Scientist: This site mixes exposed tryptophans with acidic and basic side chains, so a binder has to cover greasy rings without stranding charges. The target is a HEAT repeat domain-containing protein from a Calditrichota bacterium, possibly just one domain of it.

The target sequence is: MKIFSDDSAKAKIEDIHINVETLVLDLSSEDSDIREKARHTLSRMGKGAIPELRNYIHSEHHIQRWEVAKTLGEIGSPAVIPLLMEILEDPFSSIRWLAAEGLVRVGTPAIRPILEALIENPDSVLLRNGAHHVFKELVKNEQAARLQPLLTALDAPGPAAQVPVLADTLLRTVYAG

The starting minibinder, 63 residues long, is: MKRELTPKQEARRKLRKEMIKEFLEAKKGGFPDVTDESIESIPTDEELDNMTEEEFKEWMRRH

Colleague: Every structure and binding effect here is a computed estimate, not a measurement. The binder meets the target mainly through helix 1, the following loop and helix 4. Each step alters the baseline, the best binder so far.

Scientist: Would you expect glutamate 18 to lysine to loosen the binder's hold?

Colleague: Yes, the predicted hold is much looser. In helix 1, Glu18 forms a salt bridge with target Arg35 and rests against Trp66, although it also lies near acidic Glu67. The lysine variant has no reliable pose, so repulsion from Arg35 is only a plausible explanation.

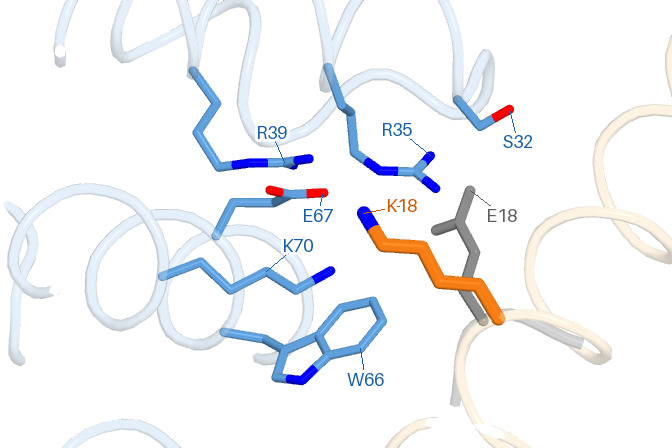
Glutamate 18 to lysine, overlaid on the earlier pose near target Arg35, Trp66 and Glu67, with the old side chain gray, the new one orange and target residues blue. In every panel, a dashed line is a polar contact in that particular model; the discussion ignores those that don't recur across predictions.

Scientist: Serine 38 to glutamine: keep or toss?

Colleague: Either, as predicted binding hardly moves, so the baseline stays. Ser38, in helix 2, only grazes target Ser93, and the longer glutamine reaches it with a hydrogen bond. But binder Val34 loses Ser93 and binder Trp59 loses target His62, which may cancel the gain.

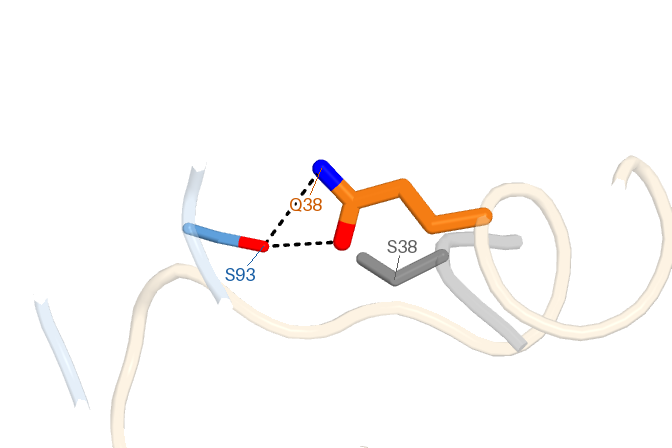
Serine 38 to glutamine beside target Ser93.

Scientist: What is your best estimate for methionine 60 to tyrosine?

Colleague: It weakens binding, by this estimate. Met60 in helix 4 nestles against target Glu30, His61 and Ile63, while its backbone hydrogen-bonds to His62. A rigid ring may not fit where flexible methionine does, though the variant's placement is too uncertain to tell.

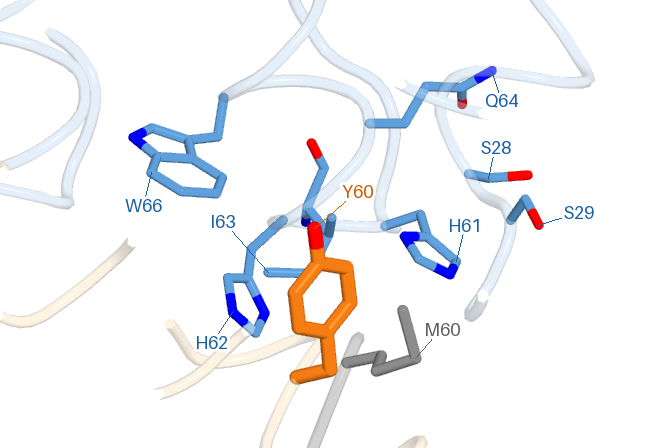
Methionine 60 to tyrosine, overlaid on the earlier pose near target His61, His62 and Ile63.

Scientist: How does glutamate 25 to tryptophan, with phenylalanine 31 to tyrosine, look for binding?

Colleague: Very poor in the prediction, with no trustworthy pose. Glu25 in helix 1 just brushes target Trp97, whereas Phe31 in the loop lies against Arg96, Trp97 and His133. The added bulk or the new hydroxyl could disturb that cluster, and this step cannot separate them.

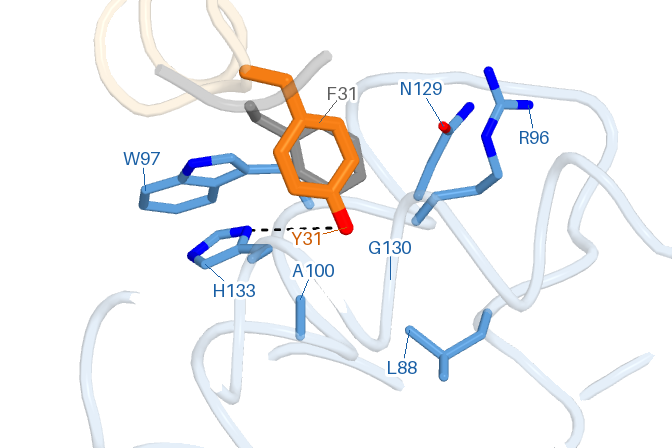
Phenylalanine 31 to tyrosine among target Arg96, Trp97 and His133.

Scientist: I'm worried that glutamate 18 to serine, plus alanine 26 to glutamate, might wreck binding. Should I be?

Colleague: Yes, binding is predicted to worsen sharply, and the binder's position is unresolved. Serine cannot make the salt bridge to target Arg35, and glutamate puts a larger, charged group where Ala26 of helix 1 touches target Trp97. Either or both could be responsible.

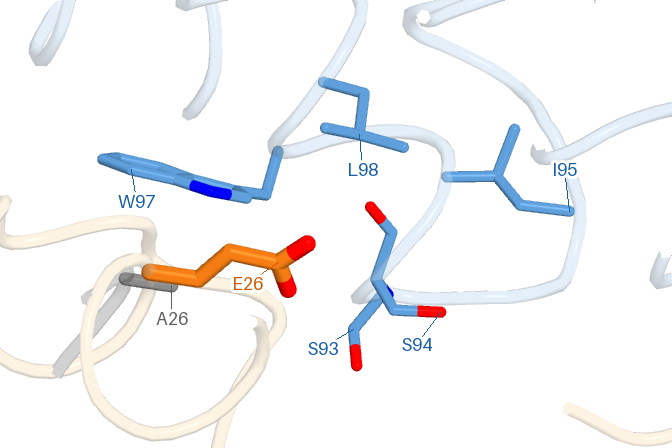
Alanine 26 to glutamate, overlaid on the earlier pose near target Ser94, Trp97 and Leu98.

Scientist: What happens when the binder carries arginine 61 to leucine?

Colleague: Computed binding stays about level, and the baseline keeps arginine. Both side chains, in helix 4, lean on target Glu60 and His61, suggesting that the positive charge adds little in this design.

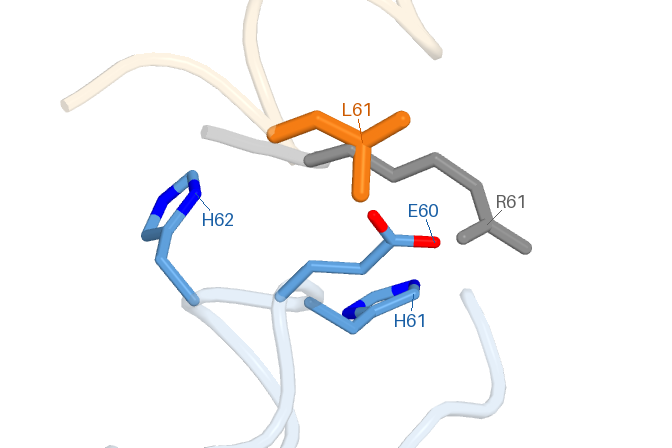
Arginine 61 to leucine beside target Glu60 and His61.

Scientist: Would you expect phenylalanine 23 to leucine to loosen the hold?

Colleague: No, it is predicted to tighten it, and Leu23 enters the baseline. This helix 1 position touches target Ser94 before and after, so the contacts don't explain the gain. Perhaps the smaller hydrophobic side chain settles more easily there.

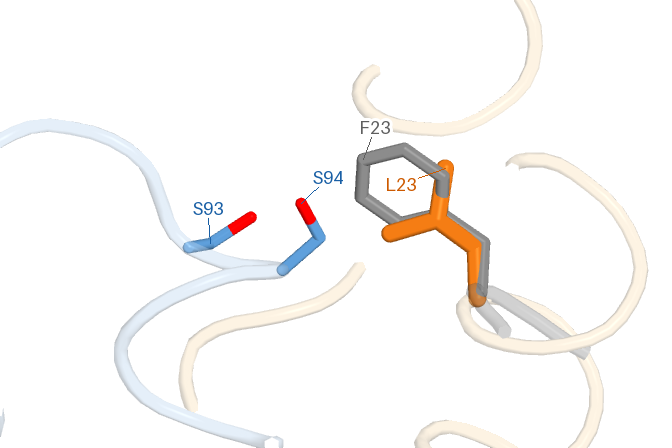
Phenylalanine 23 to leucine near target Ser93 and Ser94.

Scientist: Glycine 29 to serine: keep or toss?

Colleague: Keep; modelled binding improves greatly, making this the baseline. Gly29 in helix 1 offers only a backbone hydrogen bond to target Lys136. Serine retains it and adds contact with Trp97. Further back along the helix, binder Ala11 gains a backbone hydrogen bond to target Ser32, Lys14 a salt bridge to Glu36, and Leu15 contact with Arg35. Serine is less flexible than glycine, so it may help seat the whole helix.

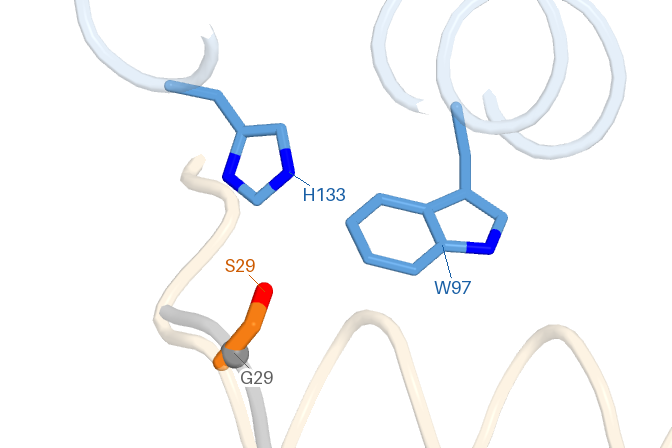
Glycine 29 to serine near target Trp97 and His133.

Scientist: Could you estimate whether aspartate 33 to methionine strengthens, weakens or preserves binding?

Colleague: It weakens it greatly, by this estimate. In the binder's loop, Asp33 forms a salt bridge with target Arg96, hydrogen-bonds to Asn129 and touches Ser93. Methionine trades all that for contact with Leu126, and binder Glu22 and Val34 lose contacts too. New packing appears on target Trp66 and Ala100, but apparently cannot make up for the carboxylate's pairings.

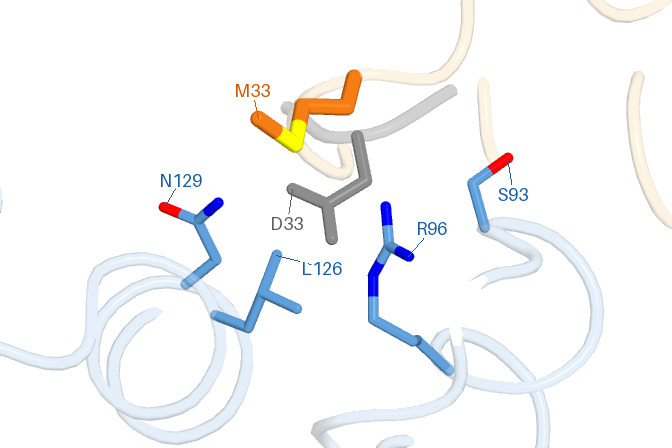
Aspartate 33 to methionine among target Ser93, Arg96, Leu126 and Asn129.

Scientist: How does alanine 26 to valine look?

Colleague: Poor; predicted binding deteriorates badly, and no dependable pose emerges. The binder's Ala26 sits against target Trp97, probably with little room for a branched side chain, and valine also suits helices less well. Crowding would fit the earlier glutamate result too, though that step involves a second replacement.

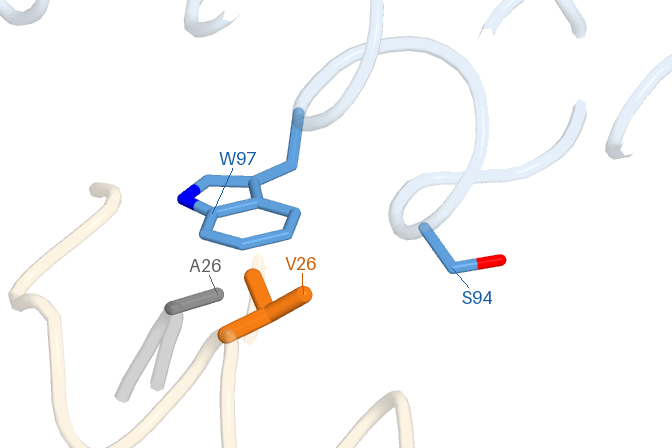
Alanine 26 to valine beside target Ser94 and Trp97.

Scientist: Should I worry that alanine 11 to lysine, with glutamate 18 to alanine, might wreck binding?

Colleague: No, the pair is predicted to enhance it, and both join the baseline. Lys11 in helix 1 keeps the backbone hydrogen bond to target Ser32 and adds packing and a salt bridge with Asp31. Glu18 by now has no bridge to target Arg35 and sits near acidic Glu36 and Glu67, while alanine drops that charge and only skims Trp66. Binder Met19 gains contact with Trp66 as Glu22 loses it, and binder Lys57 pairs with target Glu30. Both the added attraction and the relieved repulsion could help, so neither gets sole credit.

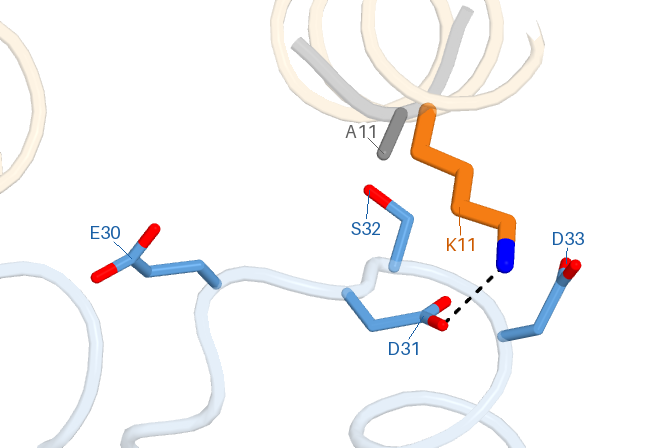
Alanine 11 to lysine near target Glu30, Asp31, Ser32 and Asp33.

Scientist: What happens with glutamate 53 to lysine?

Colleague: Computed binding deteriorates a great deal. Glu53 in helix 4 lies near target Glu30, so reversing its charge looks attractive on paper. Yet lysine finds no steady partner, and binder Arg61 loses a salt bridge to target Glu60. That hardly explains so large a drop, especially as leucine is tolerated at 61 in the starting design.

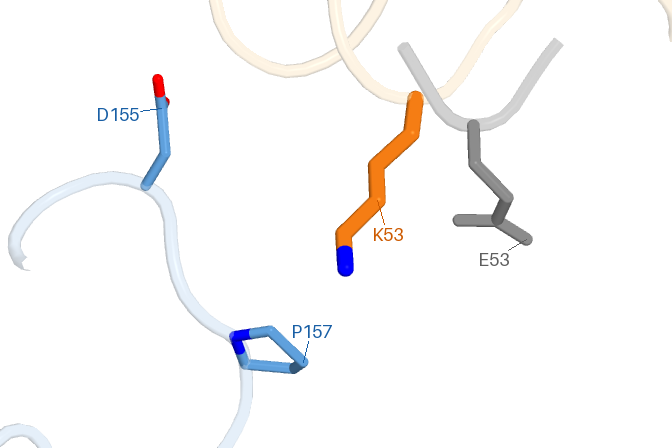
Glutamate 53 to lysine, with the old binder overlaid on the new pose, near target Asp155 and Pro157.

Scientist: Would you expect proline 32 to lysine, with histidine 63 to aspartate, to loosen the hold?

Colleague: Yes, drastically in the prediction, which cannot place the binder with confidence. Loop residue Pro32 rests on target Asn129, and the terminal His63 on target Glu60. Losing proline could relax the loop, and aspartate could repel Glu60, but this step alone cannot assign the loss.

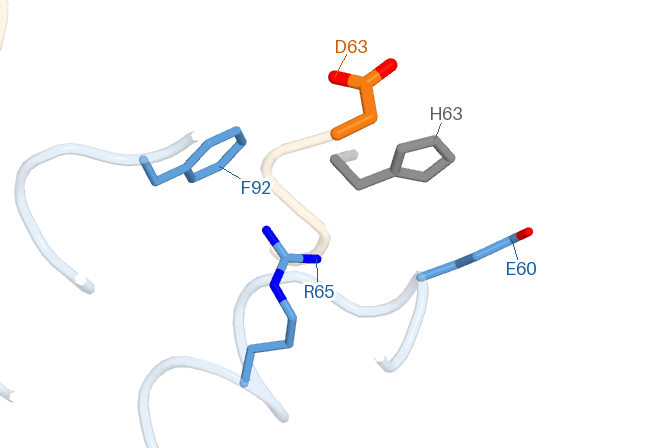
Histidine 63 to aspartate, overlaid on the earlier pose near target Glu60, Arg65 and Phe92.

Scientist: Lysine 14 to arginine: keep or toss?

Colleague: Toss; predicted binding is much worse, and the pose is doubtful. Lys14 in helix 1 lies against target Ser32 and bridges both Asp33 and Glu36. Arginine keeps the charge, so its broad, flat tip may simply not fit where lysine's compact one does.

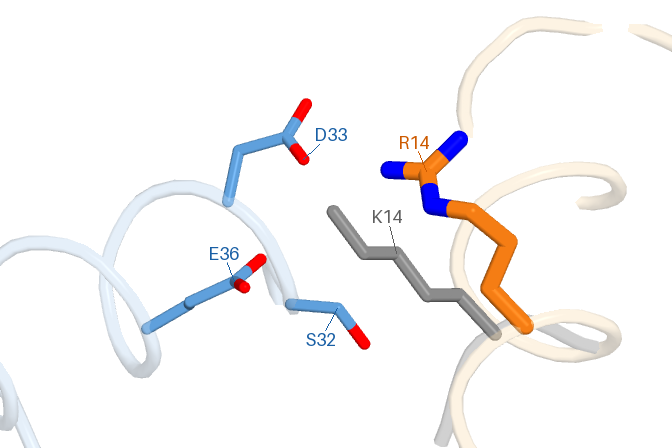
Lysine 14 to arginine, overlaid on the earlier pose near target Ser32, Asp33 and Glu36.

Scientist: What is your estimate for proline 32 to lysine alone?

Colleague: Much weaker predicted binding, again without a credible pose. This replacement is enough to account for the pair's loss, leaving the effect of aspartate 63 unknown. Besides touching target Asn129, proline restricts the backbone, which may hold binder Phe31 and Asp33 toward their partners.

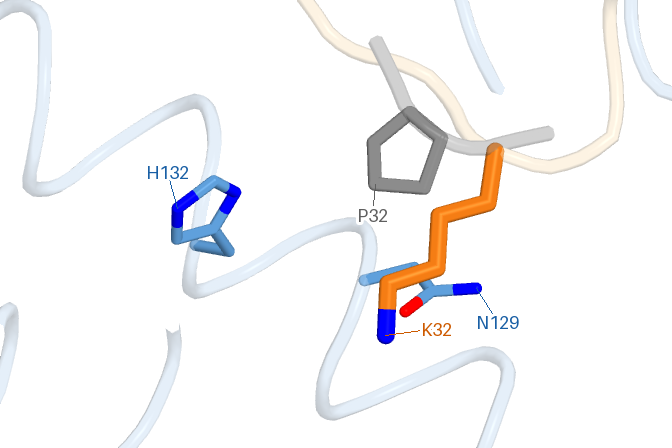
Proline 32 to lysine, overlaid on the earlier pose near target Asn129 and His132.

Scientist: How does lysine 11 to alanine, with serine 29 to glycine, look?

Colleague: Poor; modelled binding falls steeply, so the baseline stands. Both backbone hydrogen bonds, to target Ser32 and Lys136, survive, but the side-chain contacts with Asp31 and Trp97 disappear. Binder Lys57 also loses its bridge to target Glu30, while Glu22 regains Trp66. This agrees with serine's earlier benefit, but does not isolate what Lys11 contributes.

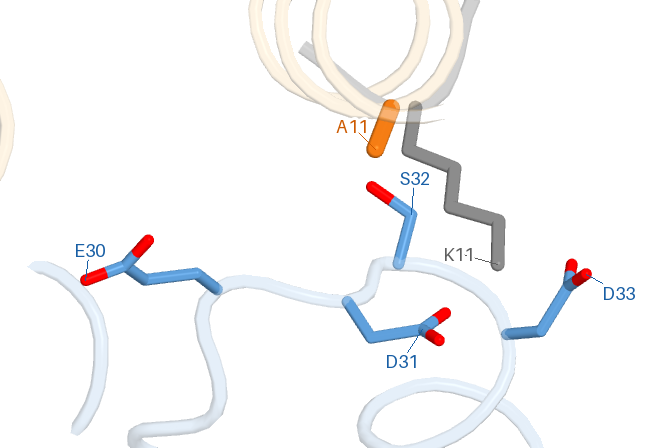
Lysine 11 to alanine near target Glu30, Asp31, Ser32 and Asp33.

Scientist: Which design comes out best overall?

Colleague: The one carrying Lys11, Ala18, Leu23 and Ser29. It is predicted to bind far better than the start, with a confidently modelled interface.

Its sequence is: MKRELTPKQEKRRKLRKAMIKELLEAKKSGFPDVTDESIESIPTDEELDNMTEEEFKEWMRRH

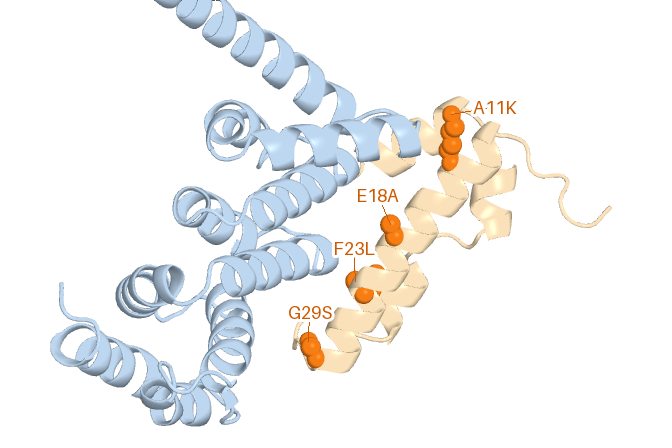
The whole final complex, with the target pale blue, the binder pale orange and the side chains that differ from the start as orange spheres.

Scientist: So what does this target want from a binder?

Colleague: The predictions favor lysines on helix 1 facing the target's acidic patch: Lys14 at Asp33 and Glu36, and Lys11 at Asp31, the latter supported only together with Ala18. Beside target Trp97 they favor small side chains, alanine at 26 and serine at 29, and against Ser94 they prefer leucine to phenylalanine at 23.

In the binder's loop, they favor Phe31 against the target's rings, rigid Pro32, and acidic Asp33 paired with target Arg96 and Asn129. On helix 4, they favor flexible Met60 and retaining Glu53, while position 61 appears more forgiving. Binder Leu15, Met19 and Trp59 also cover target Ile63, though no step tests them.

They argue against more bulk at 26, a tyrosine at 60, trading away the carboxylate at 33 or the proline at 32, and lysine at 18 or 53. Even preserving a charge, as arginine does at 14, is no guarantee of preserving predicted binding.